# Strand pairing and side-chain fit in a minibinder for an enterococcal oxidoreductase

An isoleucine on a β-strand marked the centre of the site, touched by both a strand and a helix of the starting 70-residue minibinder. It belonged to the target, a short chain dehydrogenase/reductase family oxidoreductase from *Enterococcus cecorum*. All structures and outcomes described here were computed, and none was tested experimentally.

Target sequence: MEKKVLVVTGASKGIGLQIVLAGLKAGYQVVATSRNKEHLTQEVQTQLPEFQSNFYAVNMPFDEEGIRQGIAKIIEKFGRIDYLVNNAGYALLGAIEEFSLSEVRTNFDVNFFGLFQVIQEVLPIMRKQQFGRIINMASISGSVTGPTQGVYSATKAAVIMLSEALNEEVRPFNIQYSSHCDLSRWRKDRLFGPNLDEASGQTN

Starting binder: MSSSLDVEIERYDIDDGMTIFNINAIIYDEDDEDAILELVADVFMALKGIDPSDASEDEIDDPVDSISSS

Backbone model:
Amino acid sequence: MEKKVLVVTGASKGIGLQIVLAGLKAGYQVVATSRNKEHLTQEVQTQLPEFQSNFYAVNMPFDEEGIRQGIAKIIEKFGRIDYLVNNAGYALLGAIEEFSLSEVRTNFDVNFFGLFQVIQEVLPIMRKQQFGRIINMASISGSVTGPTQGVYSATKAAVIMLSEALNEEVRPFNIQYSSHCDLSRWRKDRLFGPNLDEASGQTN
Amino acid sequence: MSSSLDVEIERYDIDDGMTIFNINAIIYDEDDEDAILELVADVFMALKGIDPSDASEDEIDDPVDSISSS
């Protein structure tokens, strides 16, 4: 099988679904995860009926067991993952003092720990392939926070720092002496909506 | 007219042949179809290994080279 395998998490609606549709049109083998794979499959069948042979839906609850089983199923079926889009997640909005700890934990479970686990399970496959691209749908809120966004921002800042830490772990030996990772990044200053629309499939 | 997309993109080369992109985005109007399409385009430029913030070259013949969409 020579088609590139694109995995999109939380793909039942919103930006995640749009990425799935674009990936099919671009000729990828697309694997889409959702808590509702029947709905996801119906949406793809309605909009792109000619691409069904390149589409594979996976029921994947975004908890530890759901992710483990879902990723294992993808690897068993395709034997490779070339591209991973970590889109699963949701915005938790409100004043910090008004959240229950349970709400905060759940936001971290999905936005950070779920993403962490997916990466941790996919990286060995990509290392064996000697190829892989991981795209984390993060947020500007992970770098600059504002009112009502404190917990959400913290989850996205954790994602950003995880990516930086992975970069440091693979750098050459000279890092240990006195080098530092150059993180100067370009920024665009256009005003936009949230990165995390409901493409995550988090709605129960 | 301005899009409701605000986006910053970070690239990390974590191993030979492996890359992580953080697409740090906010869409302020979730019904803004142009913002959604722009964000999807950024994702696919990252999949191709192109930093979208570096791809605003106006002189280049992109793979499509078609001005027919203008």

The binder's second strand paired with target residues Gly132 to Ala138, flanked by its first strand and first helix. Every change was made in the binder; three-letter names denote target residues unless marked otherwise.

## 1. Positions 8, 10, 23 and 40

The first mutant changed glutamate 8 to lysine, glutamate 10 to glutamine, isoleucine 23 to leucine and valine 40 to lysine. Originally, these residues respectively formed a salt bridge with Arg187, grazed Ile160, lay against Ile135 and Met137, and touched Ile15 and Gln18. Introduced together, the changes were a large setback for predicted binding. No reliable pose emerged, perhaps because the lysines placed positive charge beside an arginine and a hydrophobic patch.

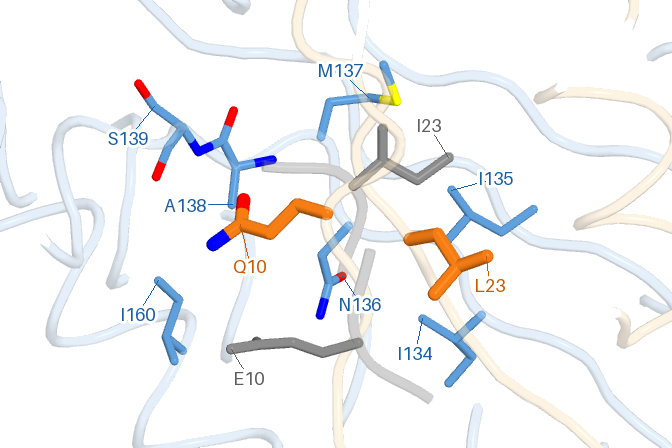
Isoleucine 23 to leucine and glutamate 10 to glutamine on the earlier pose near Ile135, Met137 and Ile160, with old side chains gray, new ones orange and target residues blue. Only one of the repeated predictions is pictured each time, with dashes for its possible hydrogen bonds; the text goes by what most predictions agree on, which may be fewer bonds.

## 2. Positions 6, 18, 27 and 44

This mutant changed aspartate 6 to glutamate, methionine 18 to arginine, isoleucine 27 to lysine and phenylalanine 44 to methionine. Position 6 had touched Ile140, position 18 Leu123 and Met126, and position 44 a patch around Ile19; position 27 had no steady partner. The takeaway was that modelled binding deteriorated. The pose shifted and positions 6 and 18 lost contact, the arginine plausibly being ill suited to a hydrophobic surface beside Arg127.

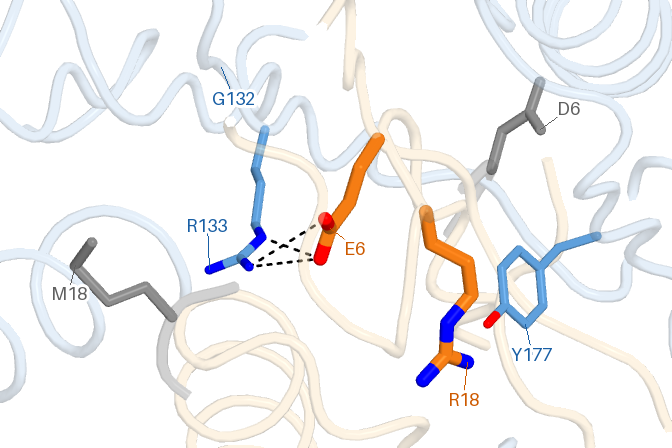
Methionine 18 to arginine and aspartate 6 to glutamate in the new pose, with Gly132, Arg133 and Tyr177.

## 3. Positions 10, 13, 15 and 23

Glutamate 10 to lysine and aspartate 13 to glutamate altered marginal contacts, while aspartate 15 to alanine and isoleucine 23 to asparagine replaced partners of Arg127 and Ile135, respectively. The combination produced far weaker predicted binding. The binder could not be placed confidently, possibly because a polar amide suited the hydrophobic core poorly.

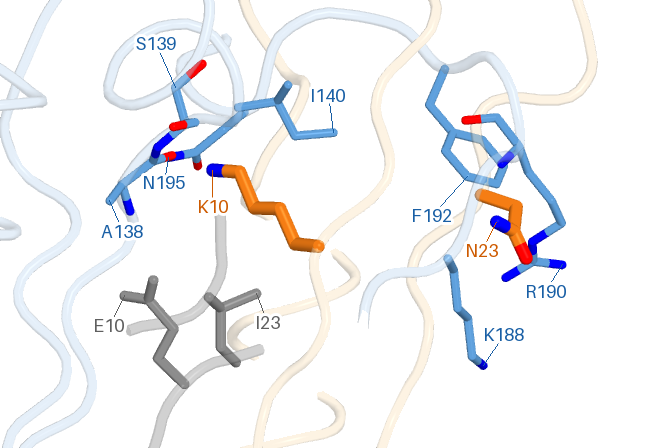
Isoleucine 23 to asparagine and glutamate 10 to lysine on the earlier pose, with Ala138, Ser139 and Ile140.

## 4. Position 17

Glycine 17 to asparagine altered a loop residue whose backbone hydrogen-bonded to Gly132. The computed verdict was improved binding, and the mutant became the running best. In a shifted pose, the asparagine kept that bond and reached Phe131, which may have outweighed packing lost elsewhere.

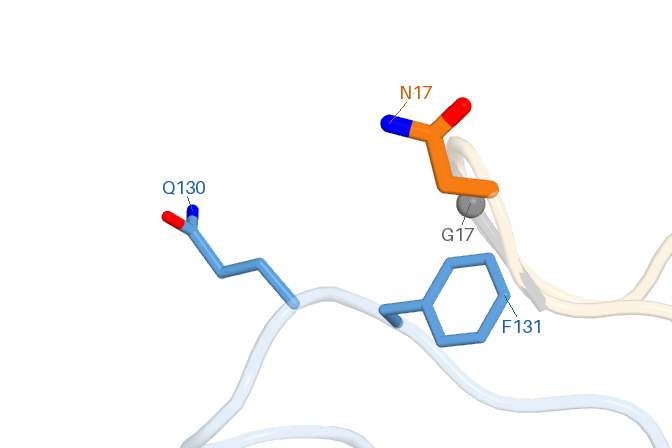
Glycine 17 to asparagine, with Gln130 and Phe131.

## 5. Positions 16, 20, 47 and 48

Aspartate 16 to alanine and lysine 48 to arginine, both peripheral, accompanied isoleucine 20 to tyrosine and leucine 47 to proline. The isoleucine had touched Ile134 and Leu166, and the leucine Leu6, Tyr83 and Ile135. With these changes, expected binding went down sharply. No dependable pose remained; proline may have disrupted the helix, and tyrosine crowded the paired strands.

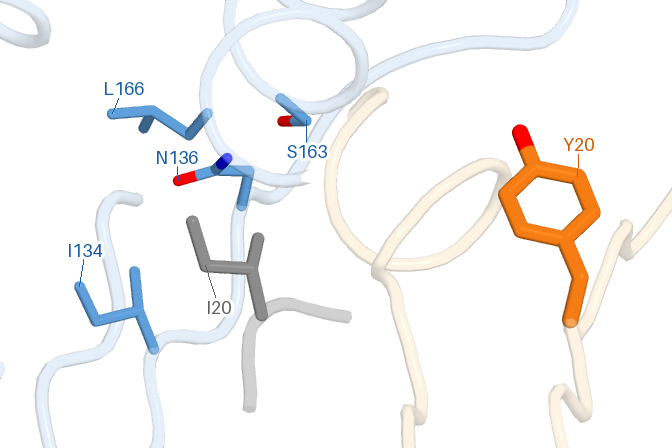
Isoleucine 20 to tyrosine on the earlier pose, with Ile134, Ser163 and Leu166.

## 6. Positions 13 and 36

Aspartate 13 to histidine and isoleucine 36 to methionine replaced residues that grazed Asn167 and Ile15, respectively. Against the running best, this mutant lost on predicted affinity. The histidine's backbone bonded to Asn167 and the methionine rested on Ile15 and Gln18, gains that left the loss unexplained.

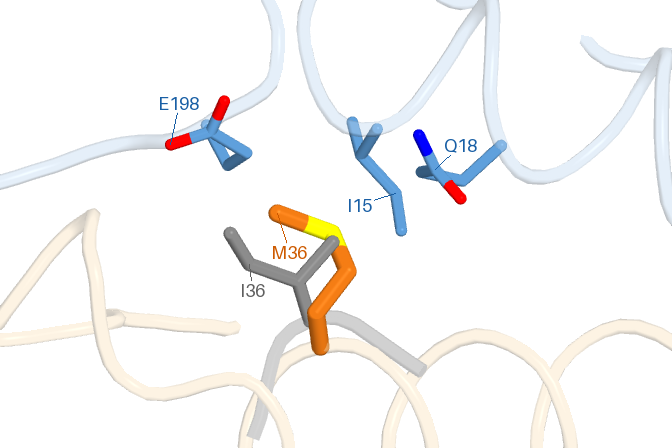
Isoleucine 36 to methionine in the new pose, with Ile15 and Gln18.

## 7. Positions 18, 19, 22 and 24

The second strand received four changes: methionine 18 to asparagine, threonine 19 to aspartate, asparagine 22 to isoleucine and asparagine 24 to aspartate. Their respective partners had included Met126, the Ile134 backbone, Ser163 and Ser139. In this binder, the set was a severe setback for modelled binding. No pose was convincing, perhaps because aspartate favors strands poorly and isoleucine cannot supply side-chain hydrogen bonds.

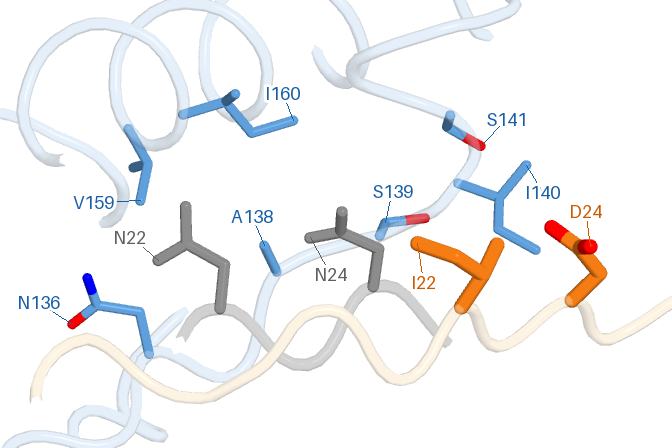
Asparagine 24 to aspartate and asparagine 22 to isoleucine on the earlier pose, with Asn136, Ser139 and Ile160.

## 8. Positions 24 and 48

Asparagine 24 to phenylalanine replaced a partner of Ser139 and Ile140, while lysine 48 to tyrosine altered a faint contact with Tyr28 and Arg133. In short, predicted binding deteriorated greatly. The pose became uncertain, and a ring at position 24 may have been too bulky.

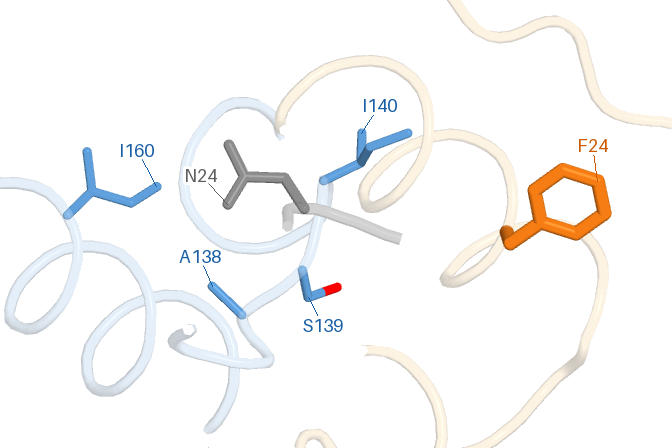
Asparagine 24 to phenylalanine on the earlier pose, with Ser139, Ile140 and Ile160.

## 9. Positions 22 and 46

Asparagine 22 to methionine was combined with alanine 46 to tyrosine. The asparagine had hydrogen-bonded to Asn136 and Ser163, and the alanine had brushed Arg133 and Ile135. The pair produced much weaker computed binding, without a trustworthy pose. Lost hydrogen bonds or crowding by tyrosine could have been responsible.

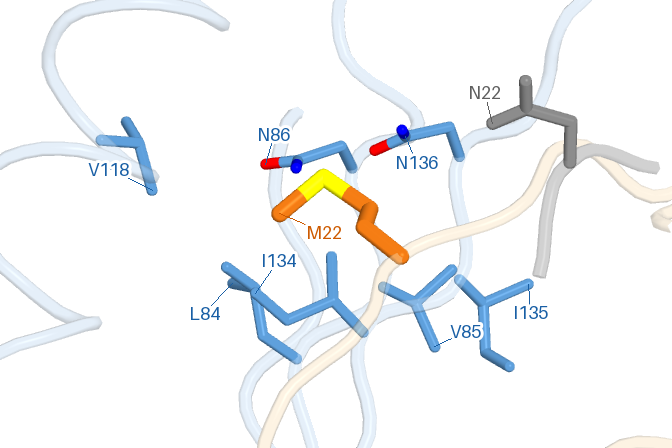
Asparagine 22 to methionine on the earlier pose, with Ile134, Ile135 and Asn136.

## 10. Positions 36 and 39

Isoleucine 36 to histidine altered a light contact with Ile15 and Gln18, and leucine 39 to tryptophan a firmer one with Ile15 and Met137. The predicted verdict was essentially unchanged binding, and neither change was kept. Histidine lay against Gln18 and tryptophan retained the leucine's partners, suggesting room for larger residues here.

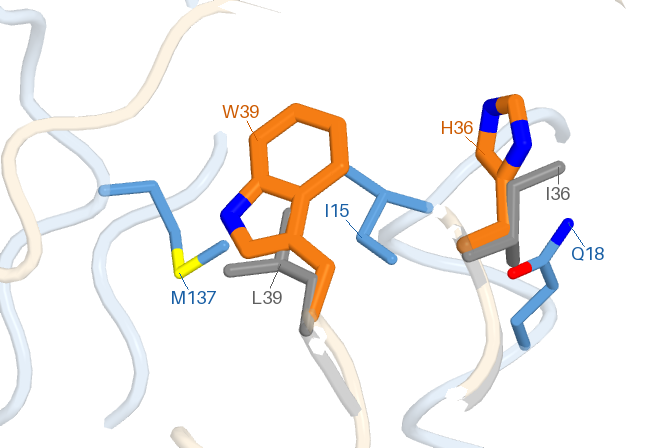
Leucine 39 to tryptophan and isoleucine 36 to histidine, with Ile15, Gln18 and Met137.

## 11. Positions 15 and 66

Aspartate 15 to glycine replaced the salt-bridge partner of Arg127, while serine 66 to threonine altered a second-helix residue without steady contact. When both were made, modelled binding went up, giving a new running best. The glycine only grazed Val170, but binder Asp16 took over the salt bridge, possibly helped by a more flexible turn.

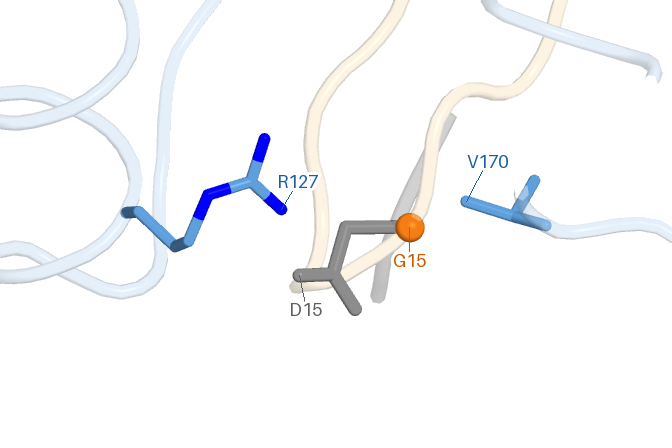
Aspartate 15 to glycine, with Arg127 and Val170.

## 12. Positions 10, 25, 44 and 70

This mutant changed glutamate 10 to glutamine, alanine 25 to proline, phenylalanine 44 to methionine and serine 70 to asparagine. Only the phenylalanine had made substantial contact, around Ile19; the alanine had skimmed Ala138 to Ile140. The mutant beat the running best on predicted affinity and replaced it. The proline's backbone hydrogen-bonded to Ser139 and Ile140, perhaps because its ring fixed the strand's end. Methionine kept only Ala22 and Tyr28, and no change was tested alone.

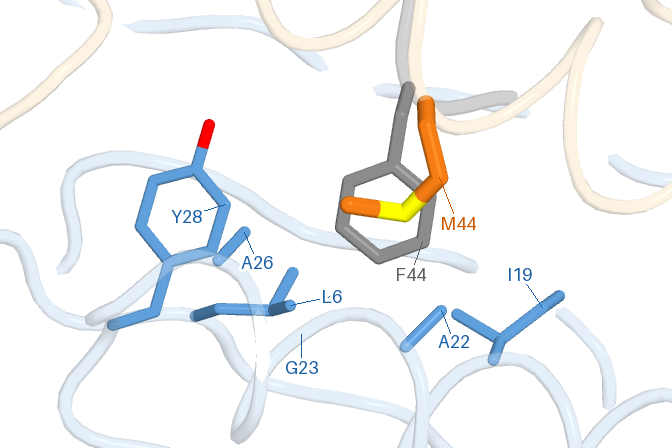
Phenylalanine 44 to methionine, with Leu6, Ile19, Ala22 and Tyr28.

## 13. Positions 14 and 47

Isoleucine 14 to glutamine replaced a partner of Leu166, and leucine 47 to serine one of Leu6, Tyr83 and Ile135. Together they were a major setback for expected binding. No secure pose was found, plausibly because two hydrophobic anchors had become polar.

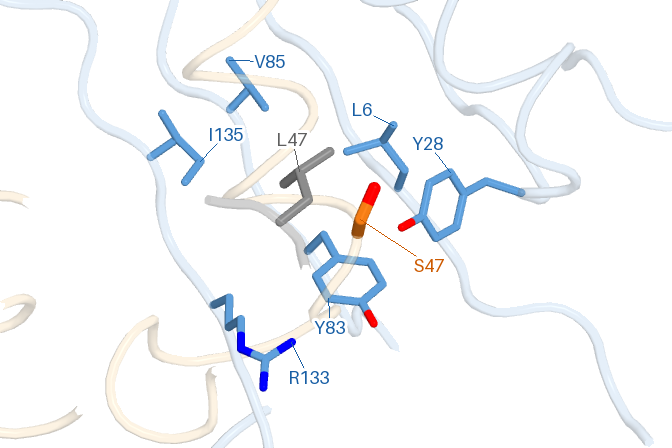
Leucine 47 to serine on the earlier pose, with Leu6, Tyr83 and Ile135.

## 14. Position 24

Asparagine 24 to tyrosine, alone, altered the residue resting on Ser139 and Ile140. The upshot was that computed binding deteriorated steeply. The tyrosine reached Ile160, but binder Pro25 lost both backbone hydrogen bonds. The ring probably displaced the strand's end, consistent with the earlier phenylalanine mutant.

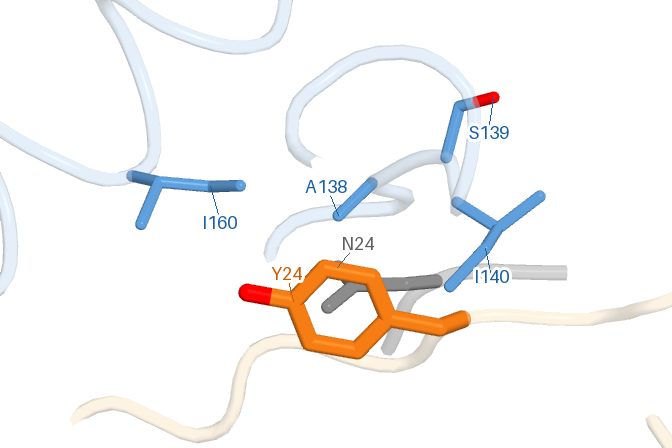
Asparagine 24 to tyrosine, with Ala138, Ser139, Ile140 and Ile160.

## 15. Positions 13 and 14

Aspartate 13 to tyrosine and isoleucine 14 to valine replaced residues whose backbones bonded to Asn167 and Arg127, respectively. They produced far weaker predicted binding. The pose shifted and both bonds disappeared, as did packing between position 14 and Leu166, which valine may have been too short to maintain.

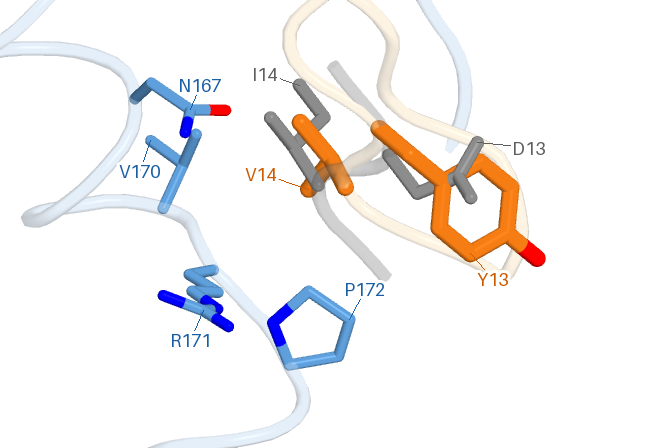
Isoleucine 14 to valine and aspartate 13 to tyrosine in the new pose, with Asn167 and Val170.

## 16. Positions 63 and 64

Proline 63 to alanine and valine 64 to isoleucine altered second-helix residues with no lasting target contact. The modelled verdict was improved binding, and both were carried forward. Neither gained a partner, but binder Thr66 now met Lys25 and Ala26. Removing proline may have steadied the helix.

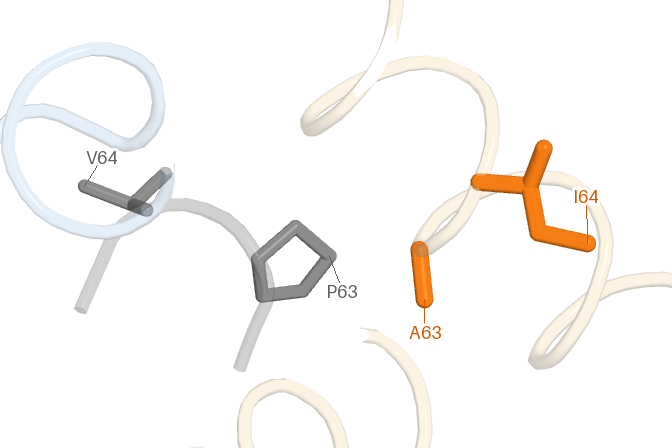
Proline 63 to alanine and valine 64 to isoleucine, with no target residue near enough to draw.

## 17. Positions 12 and 67

Tyrosine 12 to threonine replaced a ring lying on Ser163, Glu164 and Asn167, and isoleucine 67 to tryptophan a residue whose backbone bonded to Lys25. With both made, predicted binding went down greatly. In a shifted pose, tryptophan touched Ala22 while threonine had no steady contact, suggesting that the tyrosine had braced the first strand.

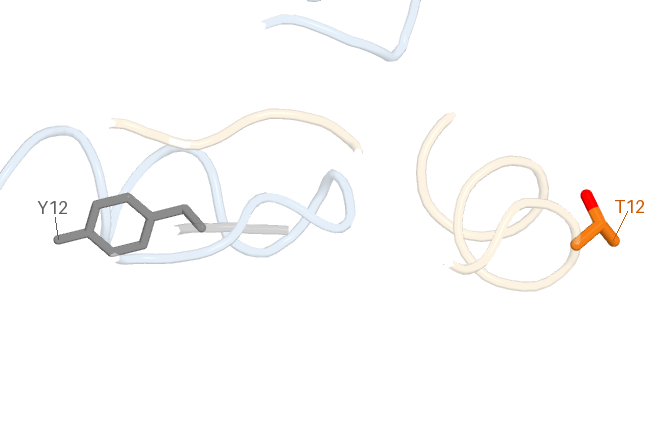
Tyrosine 12 to threonine in the new pose, with no target residue near enough to draw.

## What the predictions favored

Mutant 16 was the overall best, with a confidently modelled interface and far better predicted binding than the start. It accumulated the changes of mutants 4, 11, 12 and 16.

Final binder: MSSSLDVEIQRYDIGDNMTIFNINPIIYDEDDEDAILELVADVMMALKGIDPSDASEDEIDDAIDTISSN

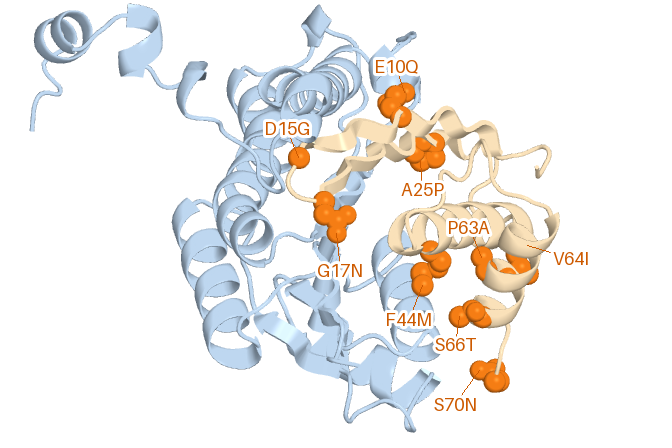
The final complex, with the target pale blue, the binder pale orange and side chains differing from the start as orange spheres.

The predictions favored a binder strand at positions 19 to 25 paired with the target backbone from Gly132 to Ile140. Hydrophobic binder residues surrounded it: Ile14 and Ile20 against the target's Leu166, Met18 against its Met126, and Ile23 and Leu47 against its Ile135. The favored binder also kept an aromatic ring at 12, compact amides at 22 and 24, and an acidic residue near Arg127. Asparagine at 17 was the only gain isolated; glycine at 15, proline at 25 and alanine at 63 arrived with other changes.

Binder positions 36 and 39 appeared tolerant of larger residues. The clearest thing to avoid was an aromatic ring at 24. Combined changes also argued, less directly, against polar residues at the hydrophobic anchors, a nonpolar residue at 22 and proline at 47.